Mutating an antibody Fv against a DUF2492 family protein

The target was a DUF2492 family protein from Motilimonas: MSNKVHVHDVLNMMSQSAEQYSTDSLIAAMQRTFGEDAQYRSCSQQGMDAAQAVSFLKGKGKFEGDDSGFTRKAGDTCSHS

The starting Fv, numbered sequentially along each chain, was: VH: QVQLQQSDAELVKPGASVKISCKASGYTSRDLFIHWVKQKPEQGLEWIGYILIYSGSTKYNEKFKGKATLTADKSSSTAYMQLNSLTSEDSAVYFCKMSDPGYWGQGTTLTVSS VL: DIVMTQSQKFMSTSLGNRVSVTCKASQNIGNWLAWFQQKPGQSPKTLIYSASKRHSGVPDRFTGSGSGTDFTLTINNVQSEDLAEYFCQQHFFYPYTFGGGTKLEIK

In silico complex, binder last:
């Protein structure tokens, strides 16, 4: 059974690190933290792999910066969609 | 400083398989993703998928599932793409690339001829 | 899949001119877009990432602009070495997709 990880847990992981991410490095960090087979969910979507979860968060505007170094957007802690 | 060196051009018969390599050097991060791209003159560029070299984690464009198999040798920082059941539609130049930083290999030309 | 459209397949210009290469996404992709240059017989090179950020070593005469669905690569003061094909690529959603390319000729 894959661990079901809320996308908010991904945002929390990003906030607990000084690291800035690319799309690829965030996927790698998620897989190291939550497991390579982890499934991701939000309030509106389930069964995402790590790459799909990052795309979901891009679509929700949850990142600040660019693909050479982005972080979680400050002040956004609610997850409803 | 980062370099992606691909294996030499291949000339093969329909129905065969081929394995193309991409060796990364000058790279210091352990999060090495190698993306693969197919280029045909009239069909442009198509993203095939990626592999994370050190874990072997992959993601495929659905169009290439069953056609392409991505593997890696983490000790040599080398990614491999195997293409199976070759047809003339597989004749193309195949590139490996990194997205961040954005470096490209020199390309590997595959010619499938009867 | 997100379709990336470069409506001009060929463009001609003269040395020193300004040209603009356009790229349109079939849906909003924010700024998750890159531009590549491919000279004849060579592999592509990254010019622009995140819609507007120049990659290391890219001359200032290359600028990227736009967000959402409409993107532009502008080449100021065109040089002879700019003879190439130019591609956009989105990396917002999988599978990643490329525009069809724009070939720049210099008269």
């Amino acid at each position: 059974m894959s661990n079901k990880v809320h996308v908010h847990d991904v945002l929390n992981m990003m906030s607990q690190s000084a690291e800035q991410y690319s799309t690829d490095s965030l996927i790698a960090a998620m897989q190291r933290t939550f497991g390579e087979d982890a499934q991701y969910r939000s309030c509106s979507q389930q069964g995402m792999d790590a790459a799909q979860a990052v795309s979901f968060l891009k679509g929700k505007g949850k990142f600040e910066g660019d693909d050479s170094g982005f972080t979680r957007k400050a002040g956004d802690t609610c997850s409803h969609s | 400083q980062v370099q992606l060196q691909q294996s030499d051009a291949e000339l093969v018969k329909p129905g065969a398989s081929v394995k193309i390599s991409c060796k990364a050097s000058g790279y210091t991060s352990r999060d090495l993703f190698i993306h693969w791209v197919k280029q045909k003159p009239e069909q442009g560029l198509e993203w095939i998928g990626y592999i994370l070299i050190y874990s072997g984690s992959t993601k495929y464009n659905e169009k290439f599932k069953g056609k392409a198999t991505l593997t890696a040798d983490k000790s040599s920082s080398t990614a491999y793409m195997q293409l199976n059941s070759l047809t003339s539609e597989d004749s193309a130049v195949y590139f490996c690339k990194m997205s961040d930083p954005g470096y490209w290999g020199q390309g590997t030309t595959l010619t499938v001829s009867s | 899949d997100i379709v990336m459209t470069q409506s001009q397949k060929f463009m001609s210009t003269s040395l020193g001119n300004r040209v603009s290469v356009t790229c349109k996404a079939s849906q909003n992709i924010g700024n998750w877009l890159a531009w590549f240059q491919q000279k004849p017989g060579q592999s592509p090179k990254t010019l622009i990432y995140s819609a507007s950020k120049r990659h290391s070593g890219v001359p200032d005469r290359f600028t990227g602009s736009g967000s959402g669905t409409d993107f532009t690569l502008t080449i100021n003061n065109v040089q002879s070495e700019d003879l190439a094909e130019y591609f956009c690529q989105q990396h917002f959603f999988y599978p990643y997709t490329f525009g069809g390319g724009t070939k720049l000729e210099i008269k």

All structures and binding outcomes here were computed, and none was measured.

The first mutant, heavy D31T with light S50N, was predicted to diminish binding greatly. Heavy Asp31, in CDR-H1, had formed a salt bridge with Arg32 on a target helix. Neutral threonine still lay against the target's Ala28 but could not pair with the charge. In CDR-L2, light Asn50 met the target's Asp66 but lacked serine's hydrogen bond to the Asp67 backbone, while light His91 gained a bond to Asp67. The lost salt bridge was a plausible cause, though the two mutations were not separated.

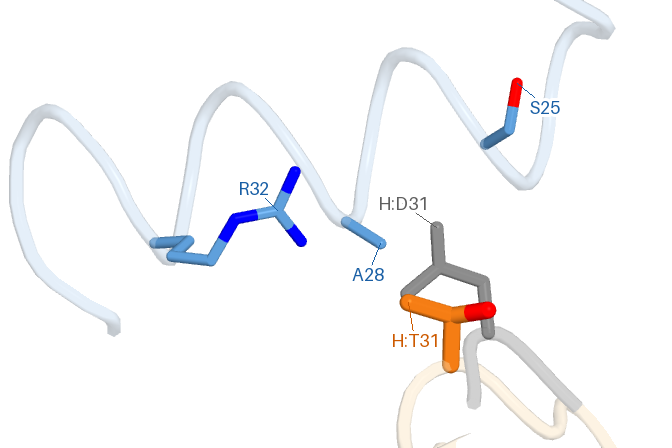
Heavy D31T is shown near target Ala28 and Arg32, with the old side chain gray, the new one orange and target residues blue. Dashes in these pictures mark polar contacts in a single prediction; the text follows the consensus of the predictions, so the two can differ.

Heavy Y50L with light H91W scored far below the starting design. The complex could not be modelled reliably, leaving only the old contacts to interpret. Heavy Tyr50 had merely grazed the target's Ile27 and Ala51. Light His91, in CDR-L3, had rested against the target's Asp67 and bonded to Lys58 through its own backbone, an arrangement that a bulkier indole may have disturbed.

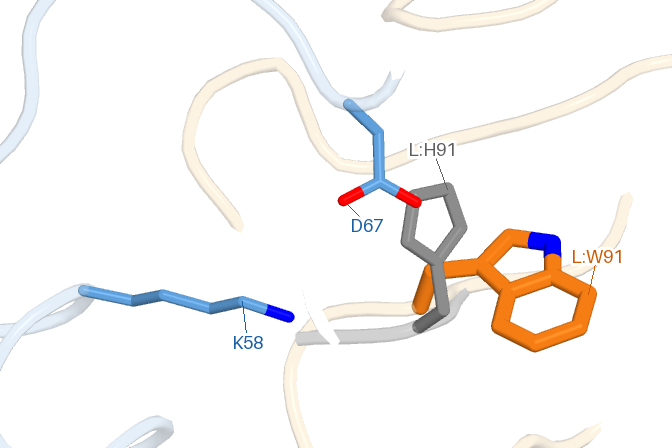
Light H91W is laid onto the earlier design's pose beside target Lys58 and Asp67.

Light N31Q with light F93I left predicted affinity about the same. Light Asn31, in CDR-L1, had no consistent partner, and the longer glutamine only brushed the target's Gly65. Light Ile93 made fainter contact with the target's Ser55 than phenylalanine had, suggesting that this position did not need an aromatic ring. The starting design remained the running best.

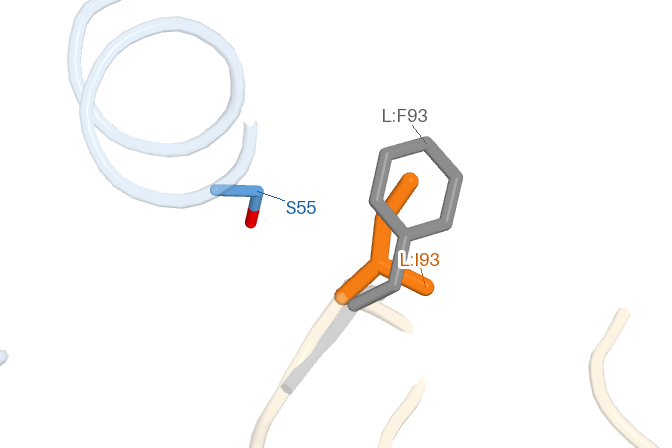
Light F93I is shown beside target Ser55.

With heavy D31Y and light F93N, predicted affinity fell sharply. No dependable structure emerged. Tyrosine removed the charge that heavy Asp31 had offered the target's Arg32 and added bulk near Ala28, while asparagine put a polar group where light Phe93 had met the target's Ser55. Either could have contributed.

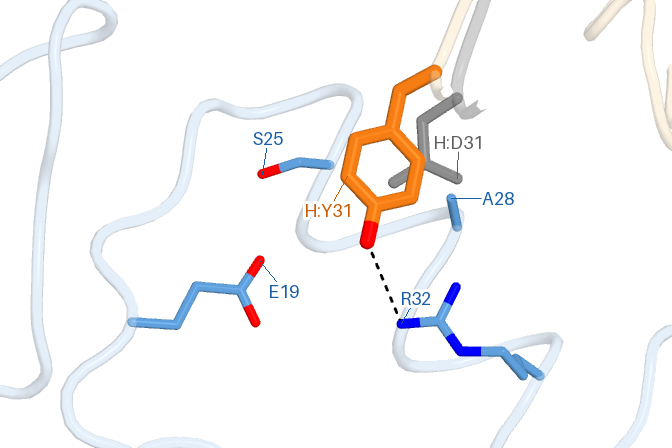
Heavy D31Y is shown with target Glu19, Ser25, Ala28 and Arg32.

Heavy S55W and heavy S57N, both in CDR-H2, together scored below the running best. Heavy Ser55 had only skimmed the target's Gln31 and Glu36, whereas tryptophan reached Arg32. Heavy Asn57 touched the target's Gln31 without serine's hydrogen bond, and light His91 gained a bond to the target's Asp67. The new contacts apparently did not repay the cost of placing larger side chains beside this helix.

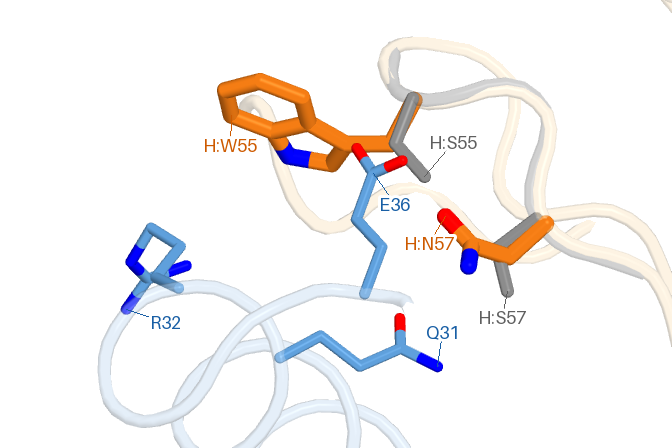
Heavy S55W and S57N are shown near target Gln31, Arg32 and Glu36.

The pairing of light Y49I and light F93V was predicted to boost binding. Light Tyr49, a framework residue, had hydrogen-bonded to Ser68 in a target loop. Isoleucine kept the contact without the bond, and light Lys53 now bonded to that serine instead. Light Val93 preserved the contact with the target's Ser55. Smaller hydrophobic side chains may have let the light chain settle more comfortably, although neither mutation could be credited alone. Both were carried into the new running best.

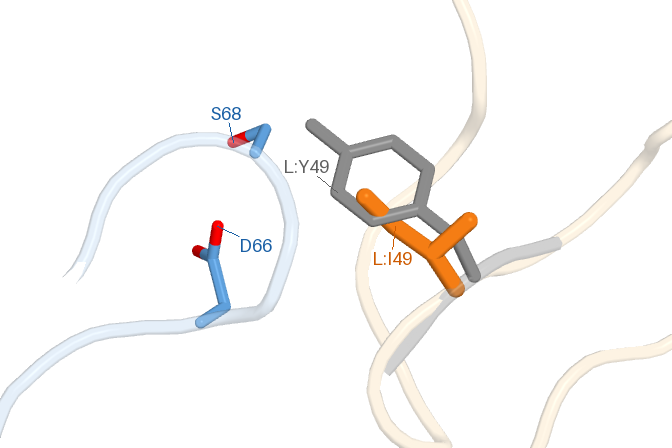
Light Y49I is shown beside target Asp66 and Ser68.

Heavy S57G with light K53Y scored about level with the running best and was not kept. Glycine gave up the hydrogen bond from heavy Ser57 to the target's Gln31. Light Tyr53 stayed against the target's Asp66 but lost lysine's salt bridge to it and the bond to Ser68. The contacts did not explain why these losses cost so little.

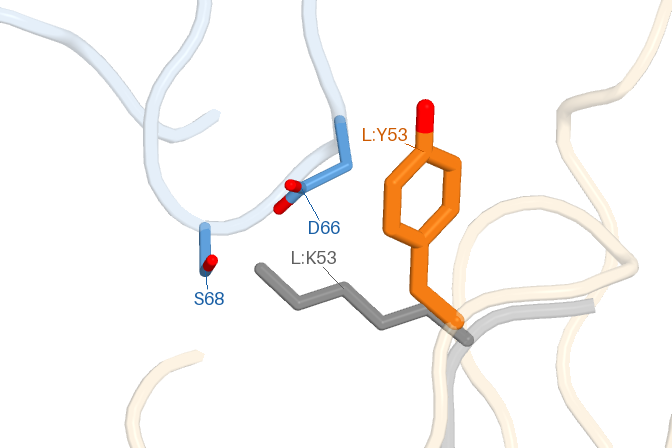
Light K53Y is shown with target Asp66 and Ser68.

Predicted affinity fell steeply for heavy F33Y with light K53T. Heavy Phe33, in CDR-H1, had nestled against Asp24, Ile27 and Ala28 on a target helix. Tyrosine added a hydrogen bond to the Ala28 backbone but lost Ile27, and heavy Lys59 slipped off the target's Ala51. Light Thr53 held the target's Asp66 by a hydrogen bond in place of the salt bridge. Since the previous mutant had tolerated losing that lysine, suspicion fell on the tyrosine hydroxyl, which may have pushed the ring out of a close hydrophobic fit.

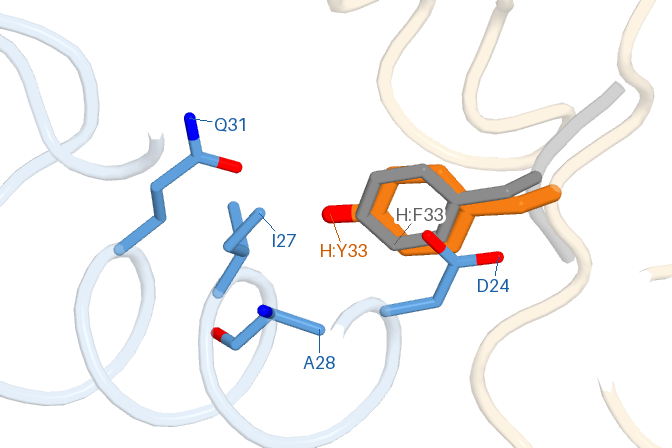
Heavy F33Y is shown against target Asp24, Ile27, Ala28 and Gln31.

Heavy Y50F combined with heavy S57I was predicted to diminish binding markedly. Heavy Phe50 made firmer contact with the target's Ala51 than tyrosine had. Heavy Ile57 exchanged the hydrogen bond to the target's Gln31 for contact with Gln31 and Glu36, setting a hydrophobic group against polar ones. With glycine tolerated at heavy 57 and asparagine and isoleucine both in poorer mutants, size seemed more important than the bond, although the lost hydroxyl at heavy 50 may also have mattered.

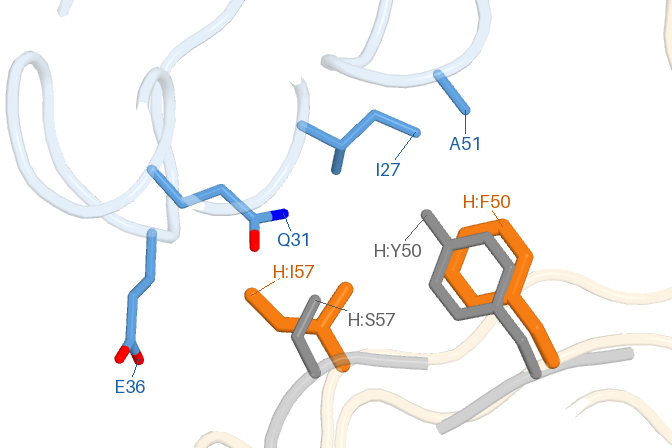
Heavy Y50F and S57I are shown among target Ile27, Gln31, Glu36 and Ala51.

Light W32R with light S50H scored far below the running best. The Fv could not be placed on the target with any certainty. Light Trp32, in CDR-L1, had spread across the target's Lys58, Phe63, Asp67 and Phe70. Arginine would bring a positive charge near that lysine and offer less flat surface to the phenylalanines. Histidine may also have crowded the spot where light Ser50 bonded to the target's Asp67 backbone.

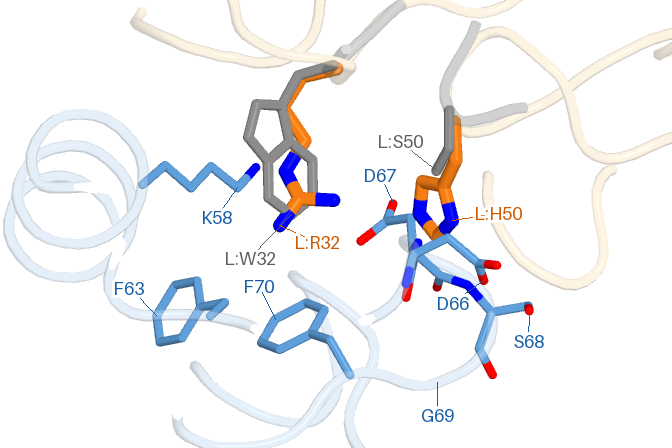
Light W32R and S50H are laid onto the earlier design's pose near target Lys58, Phe63, Asp66, Asp67 and Phe70.

Predicted affinity rose with heavy S99D and light W32Y. The contacts offered no clear reason. In CDR-H3, heavy Asp99 put a negative charge near the target's Asp24, which would ordinarily repel. Light Tyr32 retained only the target's Lys58 among tryptophan's partners, and light Ile49 lost the target's Ser68. An effect on the shape of CDR-H3 was conceivable but unshown. Both mutations entered the running best.

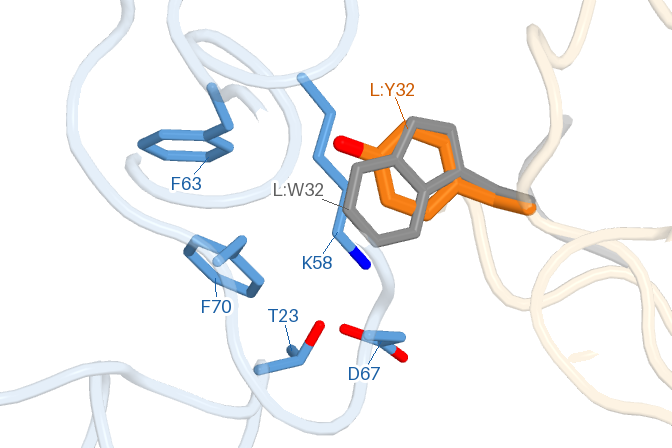
Light W32Y is shown with target Lys58, Phe63, Asp67 and Phe70.

Heavy F33Y together with light Y94K was predicted to diminish binding severely. The modelled complex was too uncertain to read. The hydroxyl again altered the ring that had fitted the target's Asp24, Ile27 and Ala28. In CDR-L3, a flexible, charged lysine replaced light Tyr94, whose ring was probably a better partner for the methyl group of the target's Ala51.

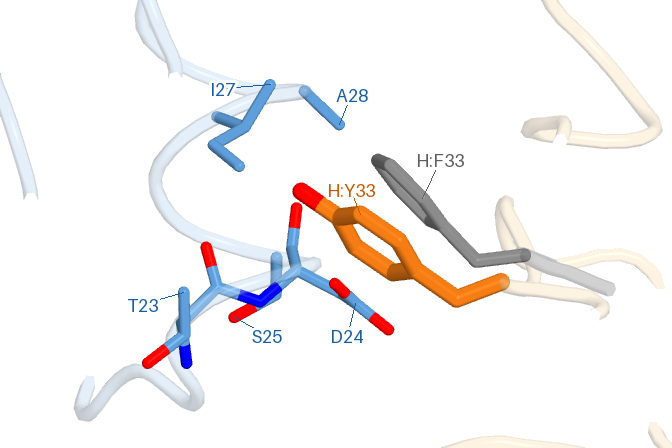
Heavy F33Y is laid onto the earlier design's pose beside target Asp24, Ile27 and Ala28.

For heavy D100A with light Y32S, predicted affinity fell a long way. Heavy Asp100 had touched the target's Ser22 and Ser68, whereas alanine scarcely reached Ser22. Light Ser32 gave up the target's Lys58 and hydrogen-bonded to Asp67. Light His91 also gained a bond to that aspartate, while light Lys53 lost close contact with the target's Asp66. The new polar bonds seemingly could not replace the surface that the larger side chains had covered.

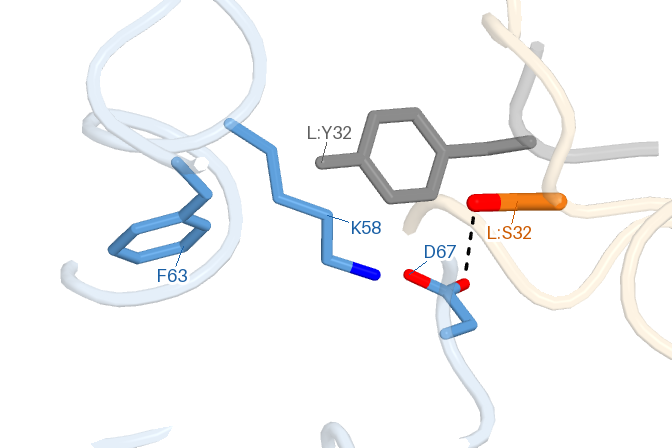
Light Y32S is shown near target Lys58, Phe63 and Asp67.

The mutant carrying heavy D31I and heavy D99E scored far below the running best. Heavy Ile31 kept the contacts with the target's Ser25 and Ala28 and removed a like charge near Glu19, but forfeited the salt bridge to Arg32. Heavy Glu99 only grazed the target's Asp24, while light His91 and Tyr94 gained contacts with the target's Asp67 and Ile27, respectively. Threonine, tyrosine and isoleucine at heavy 31 had now all accompanied large predicted losses, pointing to the salt bridge as the missing feature.

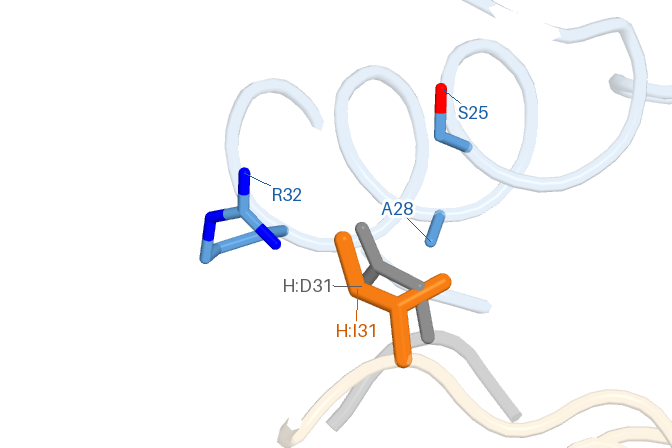
Heavy D31I is shown with target Ser25, Ala28 and Arg32.

Light Y32W with light S50N was predicted to boost binding. The restored tryptophan again covered the target's Lys58, Phe63, Asp67 and Phe70. Light Asn50 kept both serine's contact with the target's Asp66 and its bond to the Asp67 backbone. Light Ile49 gained the target's Asp67 and Ser68, and light His91 gained Asp67, though heavy Asp100 and light Lys53 let go of Ser68. Broader coverage of this target loop may explain the gain. The result also made D31T the likelier liability in the first mutant, which had shared S50N. This pair was carried into the running best.

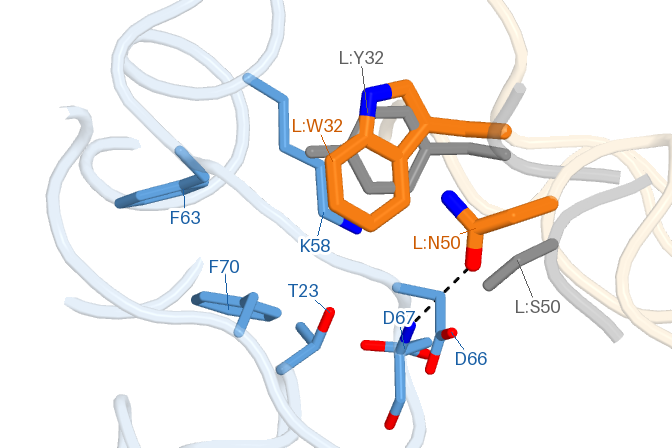
Light Y32W and S50N are shown against target Lys58, Phe63, Asp66, Asp67 and Phe70.

Heavy F33Y paired with light Y94W scored far below the new running best. No trustworthy arrangement of the complex was found. Tryptophan may have been too large for the place light Tyr94 held beside the target's Ala51. Heavy F33Y, however, had now fared badly with three different partners, strengthening the inference that the target's Ile27 and Ala28 suited a ring without a hydroxyl.

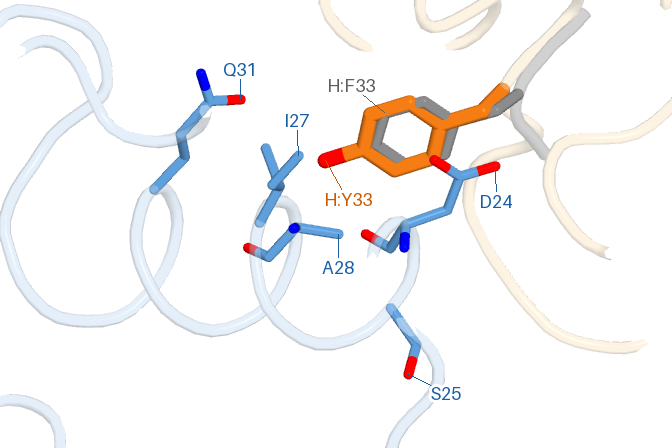
Heavy F33Y is laid onto the earlier design's pose near target Asp24, Ile27, Ala28 and Gln31.

Heavy D99E with heavy D100T made little difference to predicted binding and was not kept. Heavy Glu99 traded a like charge near the target's Asp24 for one near Asp67. Heavy Thr100 kept the target's Ser22, added Ser68 and bonded to the Asp67 backbone, while light Tyr94 gained the target's Ile27. Position 100 therefore did not appear to need a charge, and the tolerance of D99E here implicated D31I in the earlier mutant that shared it.

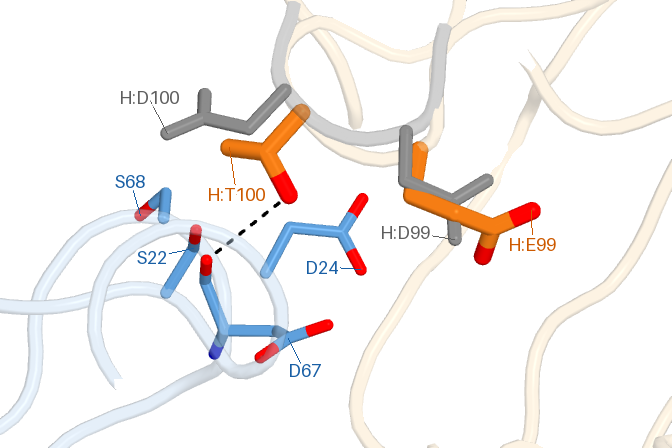
Heavy D99E and D100T are shown with target Ser22, Asp24, Asp67 and Ser68.

The best design overall came from the light Y32W and S50N mutant and scored far above the start, with a confidently modelled interface. Its net mutations were heavy S99D and light Y49I, S50N and F93V.

Its sequence was: VH: QVQLQQSDAELVKPGASVKISCKASGYTSRDLFIHWVKQKPEQGLEWIGYILIYSGSTKYNEKFKGKATLTADKSSSTAYMQLNSLTSEDSAVYFCKMDDPGYWGQGTTLTVSS VL: DIVMTQSQKFMSTSLGNRVSVTCKASQNIGNWLAWFQQKPGQSPKTLIINASKRHSGVPDRFTGSGSGTDFTLTINNVQSEDLAEYFCQQHFVYPYTFGGGTKLEIK

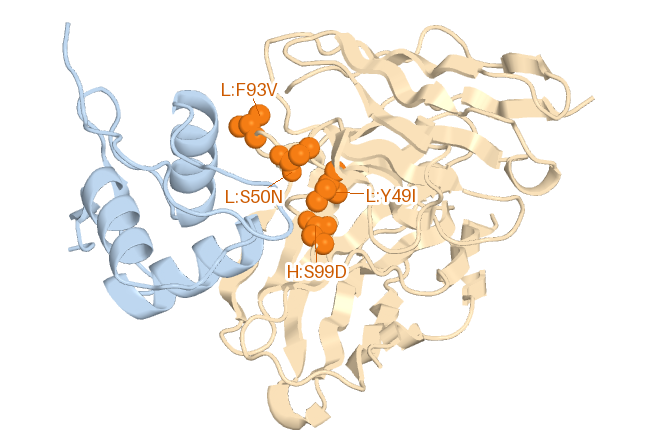
The whole final complex is shown with the target pale blue, the binder pale orange and side chains that differ from the start as orange spheres.

On the heavy chain, the predictions favored aspartate at 31 facing the target's Arg32, phenylalanine at 33 against Ile27 and Ala28, and a small residue at 57 beside Gln31. Heavy His35, bonded to the target's Asp24, and heavy Lys59, paired with Asp49, were part of the interface but were never varied. Heavy Asp99 accompanied a predicted gain that its contacts did not explain.

On the light chain, they favored an aromatic at 32 over the target's Lys58, with tryptophan also reaching Phe63 and Phe70. Isoleucine at 49, serine or asparagine at 50 and histidine at 91 suited the target loop around Asp67, while valine at 93 and tyrosine at 94 suited Ser55 and Ala51. They argued against removing the charge at heavy 31, adding a hydroxyl at heavy 33, enlarging heavy 57, or placing serine or arginine at light 32. Because mutations always came in pairs, each preference remained an inference, best supported at heavy 31 and 33.